The target is the bacterial molybdopterin synthase sulfur carrier subunit.

Target sequence: MHVTVRLFARLRELTGAAELTRELPDGATVGAAWESLARDFPSLTAYTASVSCAVNEEYSRPSHRLEDGDEIAFLPPVSGG

Starting antibody Fv, with the heavy chain (HC) and light chain (LC) each numbered sequentially: VH: QVQLVQSGAEVKKPGSSVKVSCKASGGIDPRDPISWVRQAPGQGLEWMGWIIPILGKTNYAQKFQGRVIITADESSNTAYMELNSLKSEDTAVYYCAKDKYEHGGFGGDIGNLGMDIWGQGTMVTVSS VL: DIVLTQTPLSLPVSLGDQASISCRSSQSLLDSDGDTDLHWYLQKPGQSPKLLIYKVSNRASGVPDRFSGSGSGTDFTLKISRVEAEDLGVYFCSQNGQSRRITFGAGTKLELK

Predicted structure:
């Protein structure tokens, strides 16, 4: 299946991309999508304990199962104003 | 200390619109939703909608669909609520509130912990 | 939308009494992860609401231990072991977990006899 990954703030800087298309096994979770991305961009691993995830603009848990065409947003902590 | 400071009271005519601002003093996490809640005189709390500032995603109560527009300007730490086609029944105090959200990542706690910071309220009076 | 029904709507007390406020949900608030996003707020006269209890039973920062919350599924209770003057006001329950739309109960006014 294919999903779109939106990257925000520092994650965008570390990957050089605001948006990526990822191919994942059918039935993959949000957590699996993050792990796949962190393998390609190891600097993302530092954010694993603090990143929030949203699927189709709704906050979701890492155990959420993805469907083909889903859009995932990964949202790191950001500095206050 | 984080505070939410709202714009001043307004007196409006029926059929007009009002836009209330809500500025965060201090740092807030733009991943946390900002809600708008109103309270008519002597009545209870009525949730109108929220925005997640970093995403720009909104969710509106069914009663206000088509009449309310909630926006956020992340650069100024300000959220806005616009209510159109005002009626006398819209006379109320309008509050903004920041939801506390646990952002524990993968393996930590995640979820909504309630509205922990509230603005002072903005009285909007709709009268002919 | 989920309807929250509070009883009683008015609760007259003497200082030092125990108080108990009920919130009943039109459907179970237990989510698939075992969480229940049922919260309680206190609004004192002339003030903004203040978060009191989150996720059924957790006291917010600065909330005295005379406040306790309990319940599961559709039935929830807020208790005050010894009412003090600063506790007077209107109590609201709300649900706002992973729900797309937040709702409040109608409120319970805690007032002196």
């Amino acid at each position: 299946m294919h999903v779109t990954v939106r990257l925000f703030a520092r994650l965008r800087e570390l990957t050089g991309a605001a948006e990526l298309t990822r191919e994942l096994p059918d039935g993959a979770t949000v957590g699996a999508a993050w792990e796949s991305l962190a393998r390609d961009f190891p600097s993302l691993t530092a954010y694993t304990a603090s990143v929030s995830c949203a699927v189709n603009e709704e906050y979701s848990r890492p155990s959420h199962r993805l469907e083909d065409g889903d859009e995932i947003a990964f949202l790191p902590p950001v500095s206050g104003g | 200390q984080v505070q939410l400071v709202q714009s001043g009271a307004e007196v409006k005519k029926p059929g007009s619109s009002v836009k209330v601002s809500c500025k965060a003093s201090g740092g807030i996490d733009p991943r946390d939703p900002i809600s708008w809640v109103r309270q008519a005189p002597g009545q209870g709390l009525e949730w109108m909608g929220w925005i997640i500032p970093i995403l720009g995603k909104t969710n509106y109560a069914q009663k206000f669909q088509g009449r309310v527009i909630i926006t956020a300007d992340e650069s100024s730490n300000t959220a806005y609520m616009e209510l159109n086609s005002l009626k006398s029944e819209d006379t109320a105090v309008y509050y903004c509130a920041k939801d506390k959200y646990e952002h524990g990542g993968f393996g930590g706690d995640i979820g909504n912990l309630g509205m922990d910071i509230w603005g002072q309220g903005t009285m909007v009076t709709v009268s002919s | 939308d989920i309807v929250l029904t509070q009883t009683p709507l008015s609760l007259p007390v003497s200082l030092g009494d125990q108080a108990s406020i009920s919130c009943r949900s039109s459907q179970s608030l237990l989510d698939s992860d075992g969480d229940t996003d049922l919260h309680w707020y206190l609004q004192k006269p002339g003030q903004s609401p203040k978060l009191l209890i989150y996720k059924v039973s957790n006291r917010a920062s600065g909330v005295p231990d005379r406040f306790s919350g309990s319940g599961s599924g559709t039935d929830f209770t807020l208790k005050i072991s010894r009412v003090e003057a600063e506790d007077l006001g209107v109590y609201f329950c709300s649900q706002n977990g992973q729900s797309r739309r937040i709702t409040f109960g109608a409120g319970t006014k805690l007032e002196l006899k």

Nothing here is measured: the structures and all changes in binding are a model's predictions.

The first variant makes HC F106K in the starting design, which serves as the baseline. This CDR-H3 phenylalanine nestles among target W34, T48, V51, C53, P62 and F74, with a backbone hydrogen bond to T48. Computed binding goes down, so the baseline stays. The antibody shifts, and the lysine only grazes target P62, probably because a charged tip is ill suited to this largely nonpolar pocket.

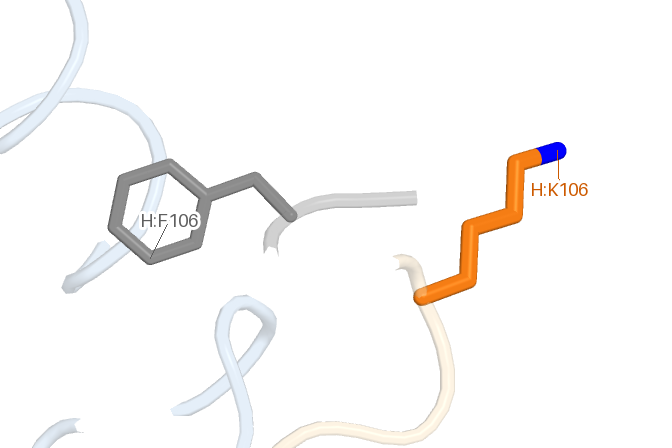
HC F106K with the old binder laid onto the new pose, old side chain gray and new orange; target residues, blue in other close-ups, are too distant to draw. Here and below, any dashes link polar atoms that lie close in one sampled model; a bond that most other predictions lack is treated as absent in the text.

HC I110E replaces a CDR-H3 residue that rests on target P62 and hydrogen-bonds through its backbone to target R61. The calculation disfavors it. The glutamate merely brushes target V51, S52 and R61, so it seems to give up both interactions without pairing with the arginine.

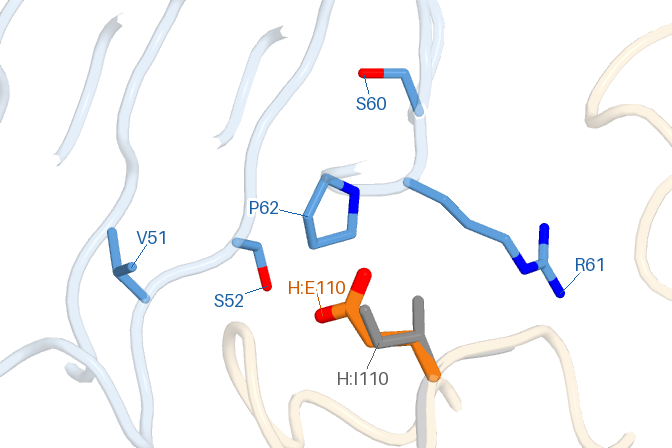
HC I110E with target V51, S52, S60, R61 and P62.

In CDR-L1, LC D35W removes a salt bridge to target R61. Computed binding is essentially unchanged, and the aspartate is kept. The tryptophan lies against R61, while HC K57 gains a salt bridge to target E57 and HC I110 meets target Y59. These gains may offset the lost charge pair.

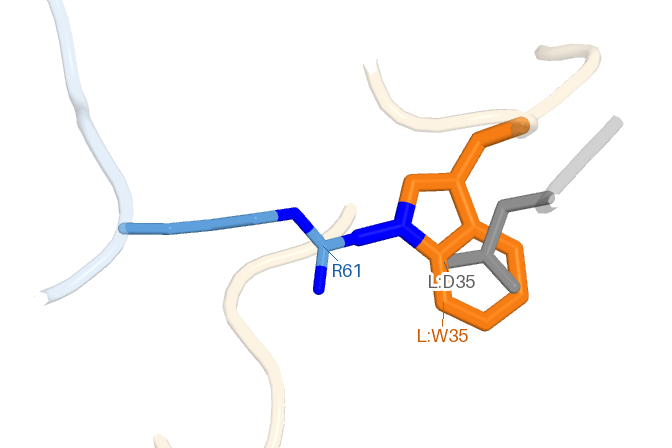
LC D35W beside target R61.

The next variant combines HC R31S, I34Y and Y101L with LC D35N. HC R31, in CDR-H1, hydrogen-bonds to target S52 and the backbones of S50 and L75, bonds through its own backbone to Y59, and lies along L75, P76 and P77. HC I34 has no stable contact, HC Y101 leans on target Y59, and LC D35 pairs with target R61. Computed binding goes down sharply, and the set is dropped. The model cannot place the antibody reliably. Serine is too short to reproduce the arginine's network, a plausible cause that cannot be separated from the other changes.

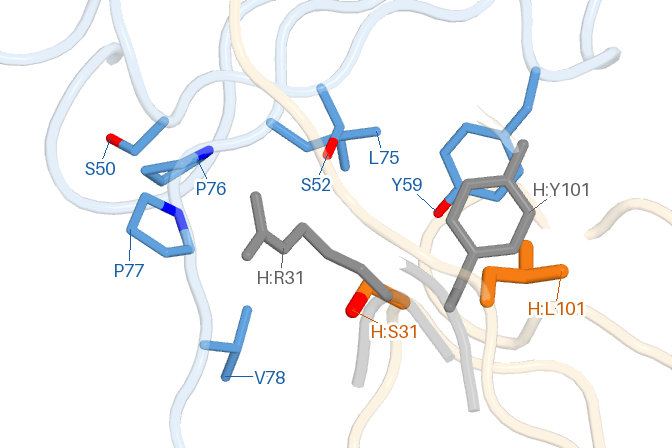
HC R31S and Y101L with target S50, S52, Y59 and L75 to V78.

HC Y101R exchanges the CDR-H3 ring that sits against target Y59 for a positive side chain. This is disfavored by the calculation, and tyrosine stays. The arginine hardly reaches Y59, suggesting that a flexible chain covers that ring less well than another aromatic does.

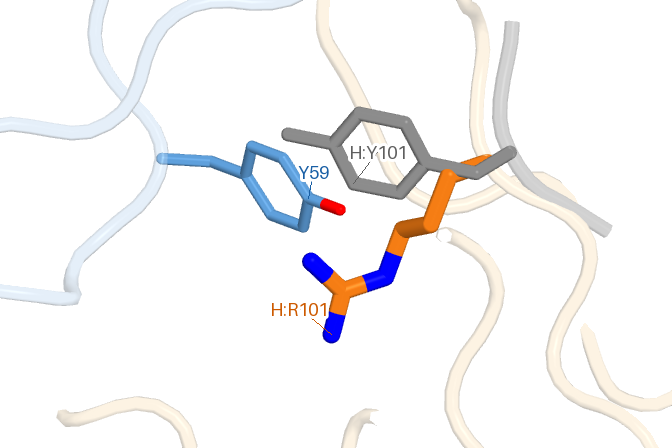
HC Y101R beside target Y59.

HC G27R adds a side chain in CDR-H1, where glycine just skims target G81. Computed binding holds about level, leaving the baseline as it is. The arginine only brushes S79 and G80 in the target's tail, which appears to offer little to grip.

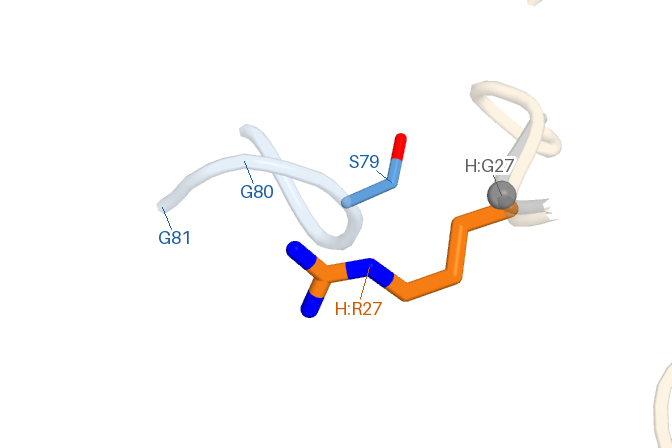
HC G27R near target S79, G80 and G81.

HC D29V, L55I, Y101R and H103R come together. HC D29 grazes target V78, and HC L55, in CDR-H2, covers target F8 and L75. In CDR-H3, Y101 touches target Y59 and H103 hydrogen-bonds to target S52. The calculation strongly disfavors the combination, which is discarded. No dependable binding arrangement emerges. HC Y101R was already unfavorable alone, but each substitution's share is unknown.

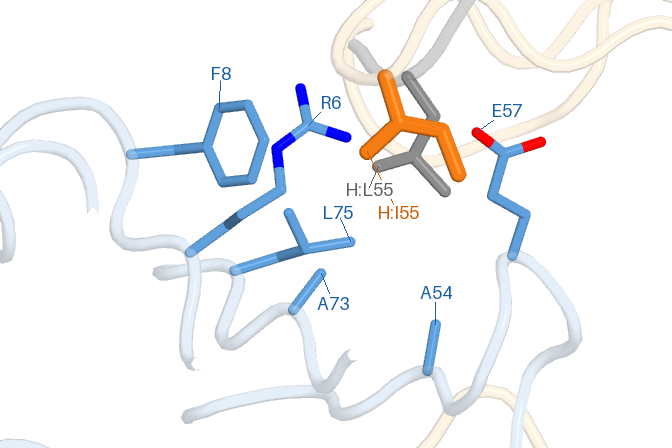
HC L55I with target R6, F8, A54, E57, A73 and L75.

HC L55V shortens the leucine that covers target F8 and L75, both on strands. Computed binding goes down, and leucine is retained. Valine keeps F8 but misses L75, and neighboring HC I54 loses F8, although HC H103 picks up target Y59. The patch probably needs more reach than valine has.

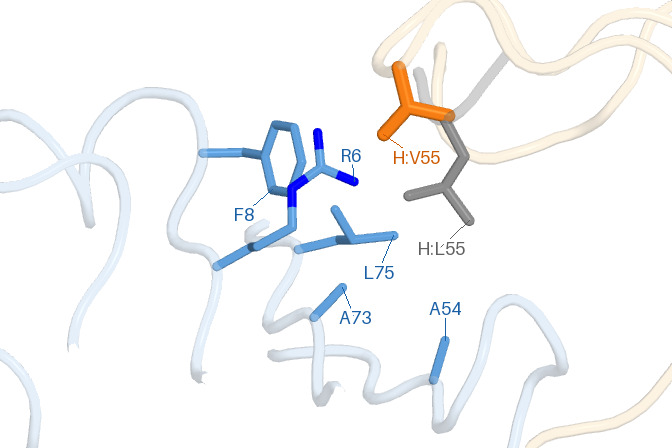
HC L55V with target R6, F8, A54, A73 and L75.

HC L55R puts a long, charged side chain over the same target pair, F8 and L75. It is heavily disfavored by the calculation and is not kept. Arginine still touches both. Elsewhere, HC K57 and LC S99 gain polar contacts with target E57, and HC H103 gains target Y59 as HC I52 loses it. These contacts hardly explain so large a drop; the cost may lie in burying a charge on a nonpolar surface close to target R6.

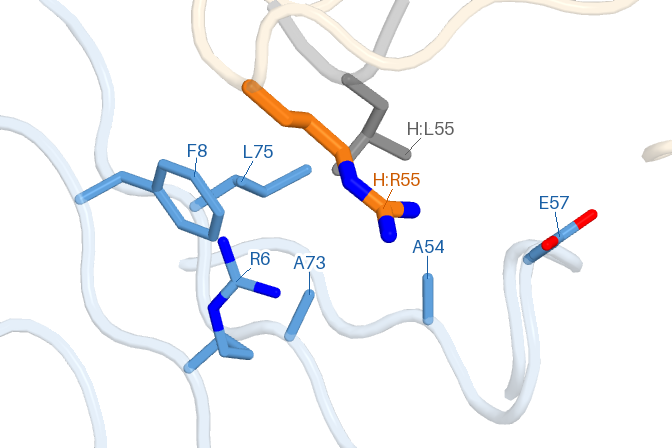
HC L55R with target R6, F8, A54, E57, A73 and L75.

Another variant joins HC L55Y, K57H and G104Y with LC D33W. Beforehand, HC L55 covers target F8 and L75, HC K57 rests against target E57, HC G104 skims target A49, and LC D33 forms a salt bridge with target R61. Computed binding goes up, and all four substitutions enter the baseline.

HC Y55 keeps F8 and L75, extends to target E57 and A73, and hydrogen-bonds to target E71. HC H57 hydrogen-bonds to E57, while HC Y104 still only skims A49. LC W33 lies on target S60 and R61, and HC D109 now forms a salt bridge with R61 as HC I110 loses its backbone bond there. HC H103 also gains target Y59. Broader aromatic coverage with a replacement charge partner could explain the gain, but no single substitution can be credited.

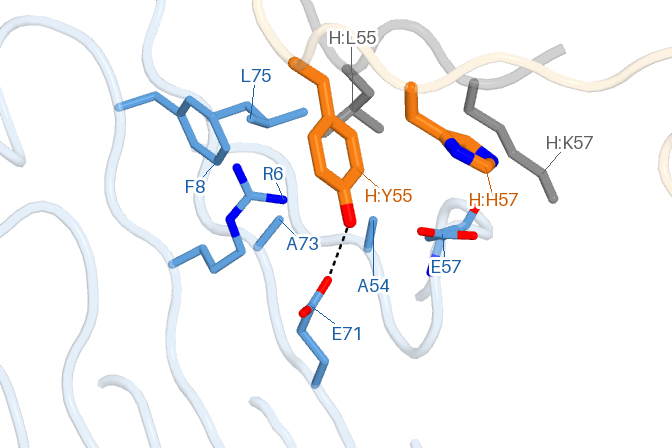
HC L55Y and K57H with target R6, F8, A54, E57, E71, A73 and L75.

On this baseline come HC R31I, F106L and I110L with LC D35Y. HC R31 holds its hydrogen-bond network around target S50, S52 and L75, and HC F106 fills the pocket by target W34 and F74. HC I110 now touches target Y59, and LC D35 pairs with target R61. The result is a steep fall in computed binding, so none is adopted. The model finds no trustworthy placement, perhaps because the polar network and the pocket are disturbed at once.

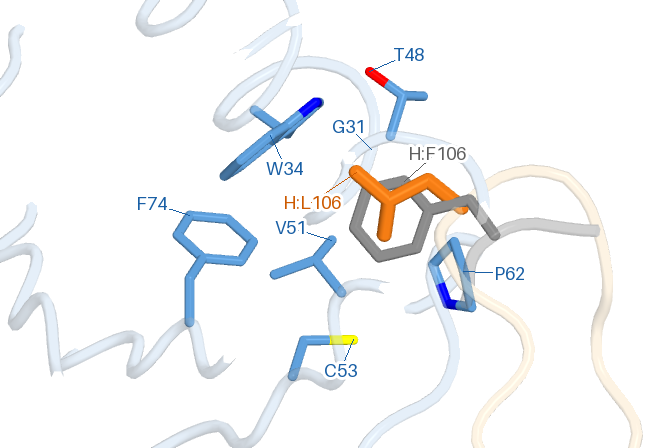
HC F106L with target G31, W34, T48, V51, C53, P62 and F74.

HC W50H shrinks a CDR-H2 residue that only just reaches target E57. The calculation favors it, and it joins the baseline. The histidine makes no lasting target contact, and HC Y55 loses its hydrogen bond to target E71, so the contacts do not explain the improvement. A smaller ring might let the neighboring loops settle more comfortably.

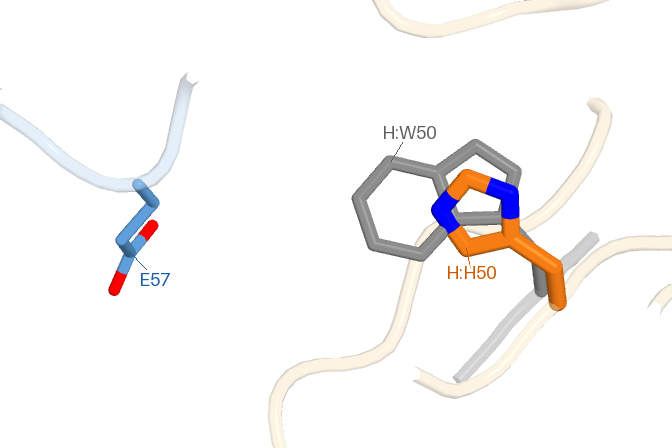
HC W50H near target E57.

HC G105Q alters the glycine just before the pocket-filling phenylalanine, where CDR-H3 passes lightly over target T48 to V51. Computed binding goes down, and glycine remains. The glutamine rests on target A49 and makes a backbone hydrogen bond with it, and HC I52 gains target Y59. Added contacts do not account for a loss, but the loop may need glycine's backbone freedom.

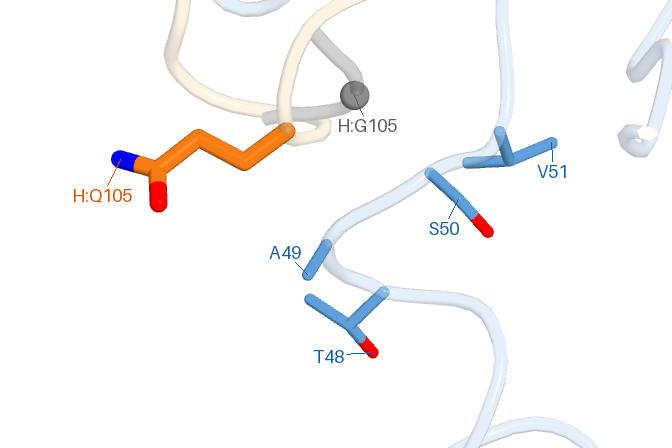
HC G105Q with target T48, A49, S50 and V51.

HC G27M, I52Y, I54L and Y55D are tried as a group. HC G27 skims target G80 and G81, and HC I52 grazes target Y59. HC I54 covers target F8 and L75, and HC Y55 covers target F8, E57 and A73. The group is strongly disfavored by the calculation and set aside. Its position on the target is uncertain. Aspartate would bring a charge to nonpolar F8 and near acidic E57, though the other changes may contribute.

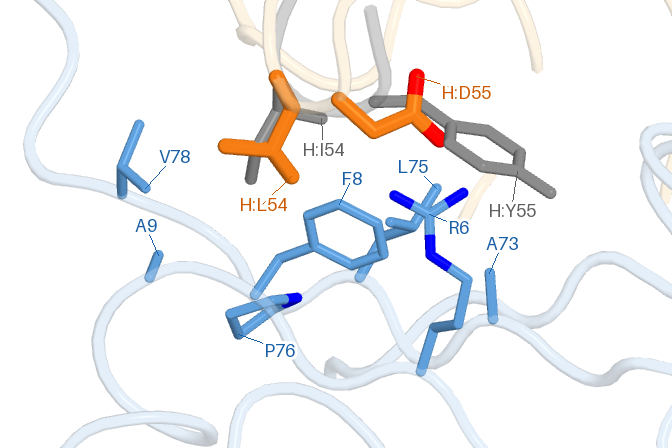
HC Y55D and I54L, laid onto the earlier design's pose, with target R6, F8, A9, A73, L75, P76 and V78.

HC Y55N, Y104W, G105E and F106L alter CDR-H2 and CDR-H3 together. HC Y55 spans target F8, E57 and A73, HC Y104 and G105 lightly touch the target around A49, and HC F106 occupies the pocket. Computed binding goes down a long way, and the baseline stands. No reliable complex is predicted. Removing aromatic rings from both nonpolar patches is a likely reason, though this variant does not isolate it.

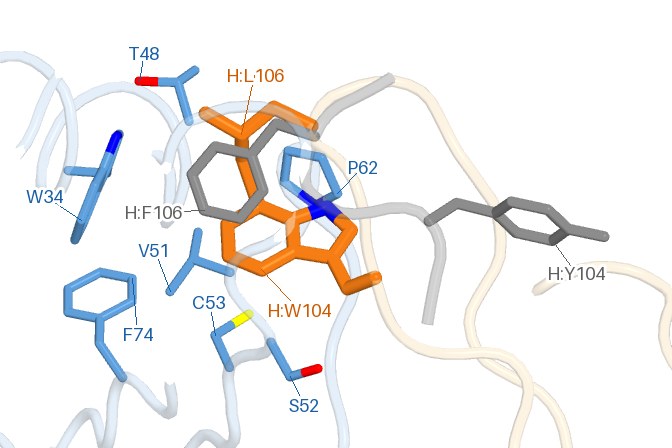
HC F106L and Y104W with target W34, T48, V51, S52, C53, P62 and F74.

HC Y55F, F106M and D109E accompany LC D35E. HC Y55 lies over target F8, E57 and A73, HC F106 sits in the pocket, and both aspartates form salt bridges with target R61. The calculation disfavors this variant by a wide margin, and it is not carried forward. Yet HC M106 keeps the pocket contacts, HC E109 keeps its salt bridge, and HC H57 regains a hydrogen bond to target E57. HC F55 touches target F8, A54, A73 and L75 but leaves E57, and LC E35 only grazes R61. These modest differences do not explain the size of the drop: touching the same residues need not mean fitting them equally well.

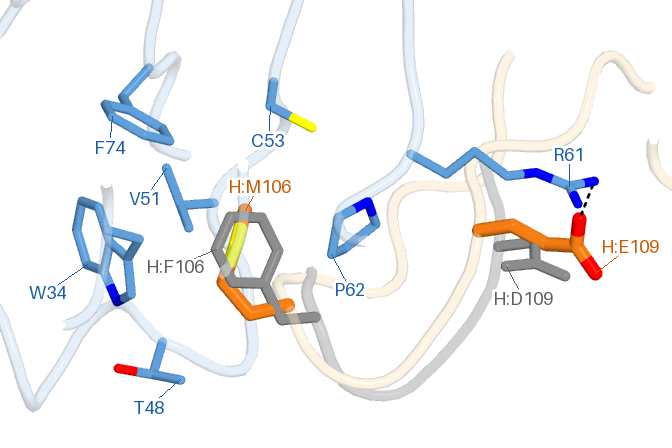
HC F106M and D109E with target W34, T48, V51, C53, R61, P62 and F74.

HC G105E places an acid where glycine skims target T48 to V51. Down goes computed binding, and glycine is kept. Like glutamine, glutamate rests on target A49 and bonds to its backbone; HC I52 gains target Y59 while HC I54 loses target F8. Similar outcomes for neutral and charged side chains point to limited space or flexibility more than to charge.

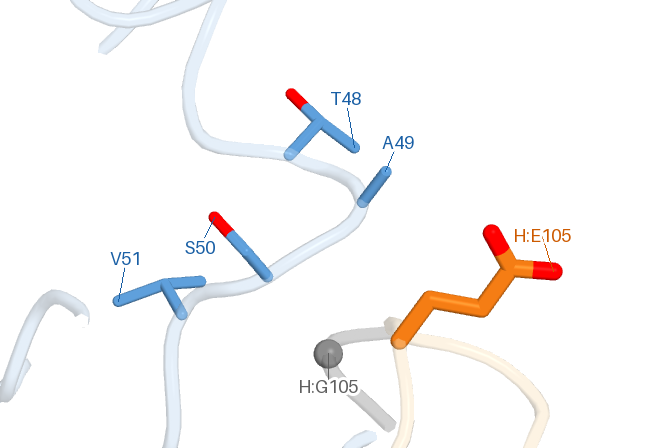
HC G105E with target T48, A49, S50 and V51.

HC Y101I swaps the ring against target Y59 for a branched, nonpolar side chain. The substitution is disfavored by the calculation and left out. Isoleucine scarcely touches Y59, and HC F106 loses target C53, although LC W33 gains target S63. Together with the arginine result, this suggests that the ring's shape matters here.

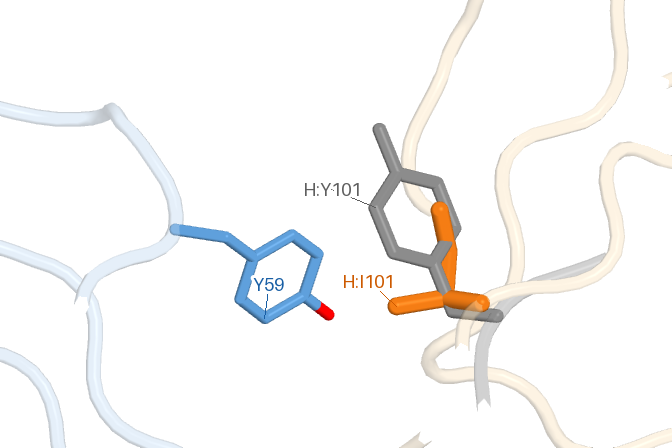
HC Y101I beside target Y59.

The best design overall carries HC W50H, L55Y, K57H and G104Y with LC D33W. Its computed binding is higher than the starting design's, and its interface is predicted with moderate confidence.

Final sequence: VH: QVQLVQSGAEVKKPGSSVKVSCKASGGIDPRDPISWVRQAPGQGLEWMGHIIPIYGHTNYAQKFQGRVIITADESSNTAYMELNSLKSEDTAVYYCAKDKYEHYGFGGDIGNLGMDIWGQGTMVTVSS VL: DIVLTQTPLSLPVSLGDQASISCRSSQSLLDSWGDTDLHWYLQKPGQSPKLLIYKVSNRASGVPDRFSGSGSGTDFTLKISRVEAEDLGVYFCSQNGQSRRITFGAGTKLELK

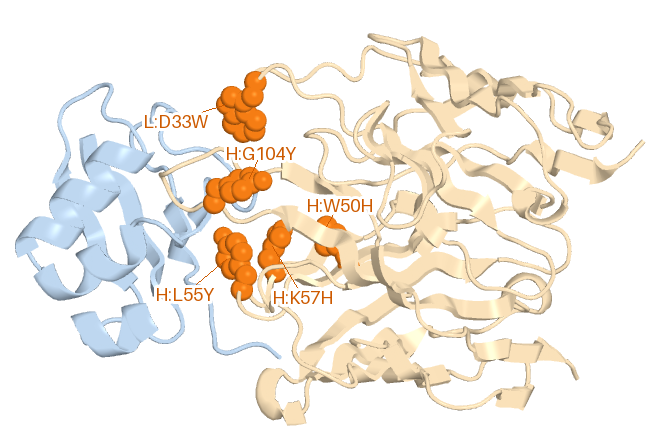
The whole final complex, with the target pale blue, the binder pale orange and side chains that differ from the start as orange spheres.

For this target, the predictions favor covering two nonpolar patches. The pocket around target W34, V51, P62 and F74 takes phenylalanine at HC 106, preceded by glycine at HC 105. The strand surface around target F8, A73 and L75 takes isoleucine at HC 54 and a large, uncharged residue at HC 55, where tyrosine is part of the favored combination. Target Y59 is best met by the ring of HC Y101. HC R31 and H103 supply hydrogen bonds around target S52, although neither is tested alone.

Target R61 is held by the acidic HC D109 and LC D35 alongside the ring of LC W33, and the acidic target E57 and E58 pair with LC R100. At HC 50, histidine is favored over tryptophan without any direct contact. The predictions argue against positive charge at HC 55, 101 or 106, valine at HC 55, glutamate at HC 110, long side chains at HC 105, and replacing several of the central contact residues at once.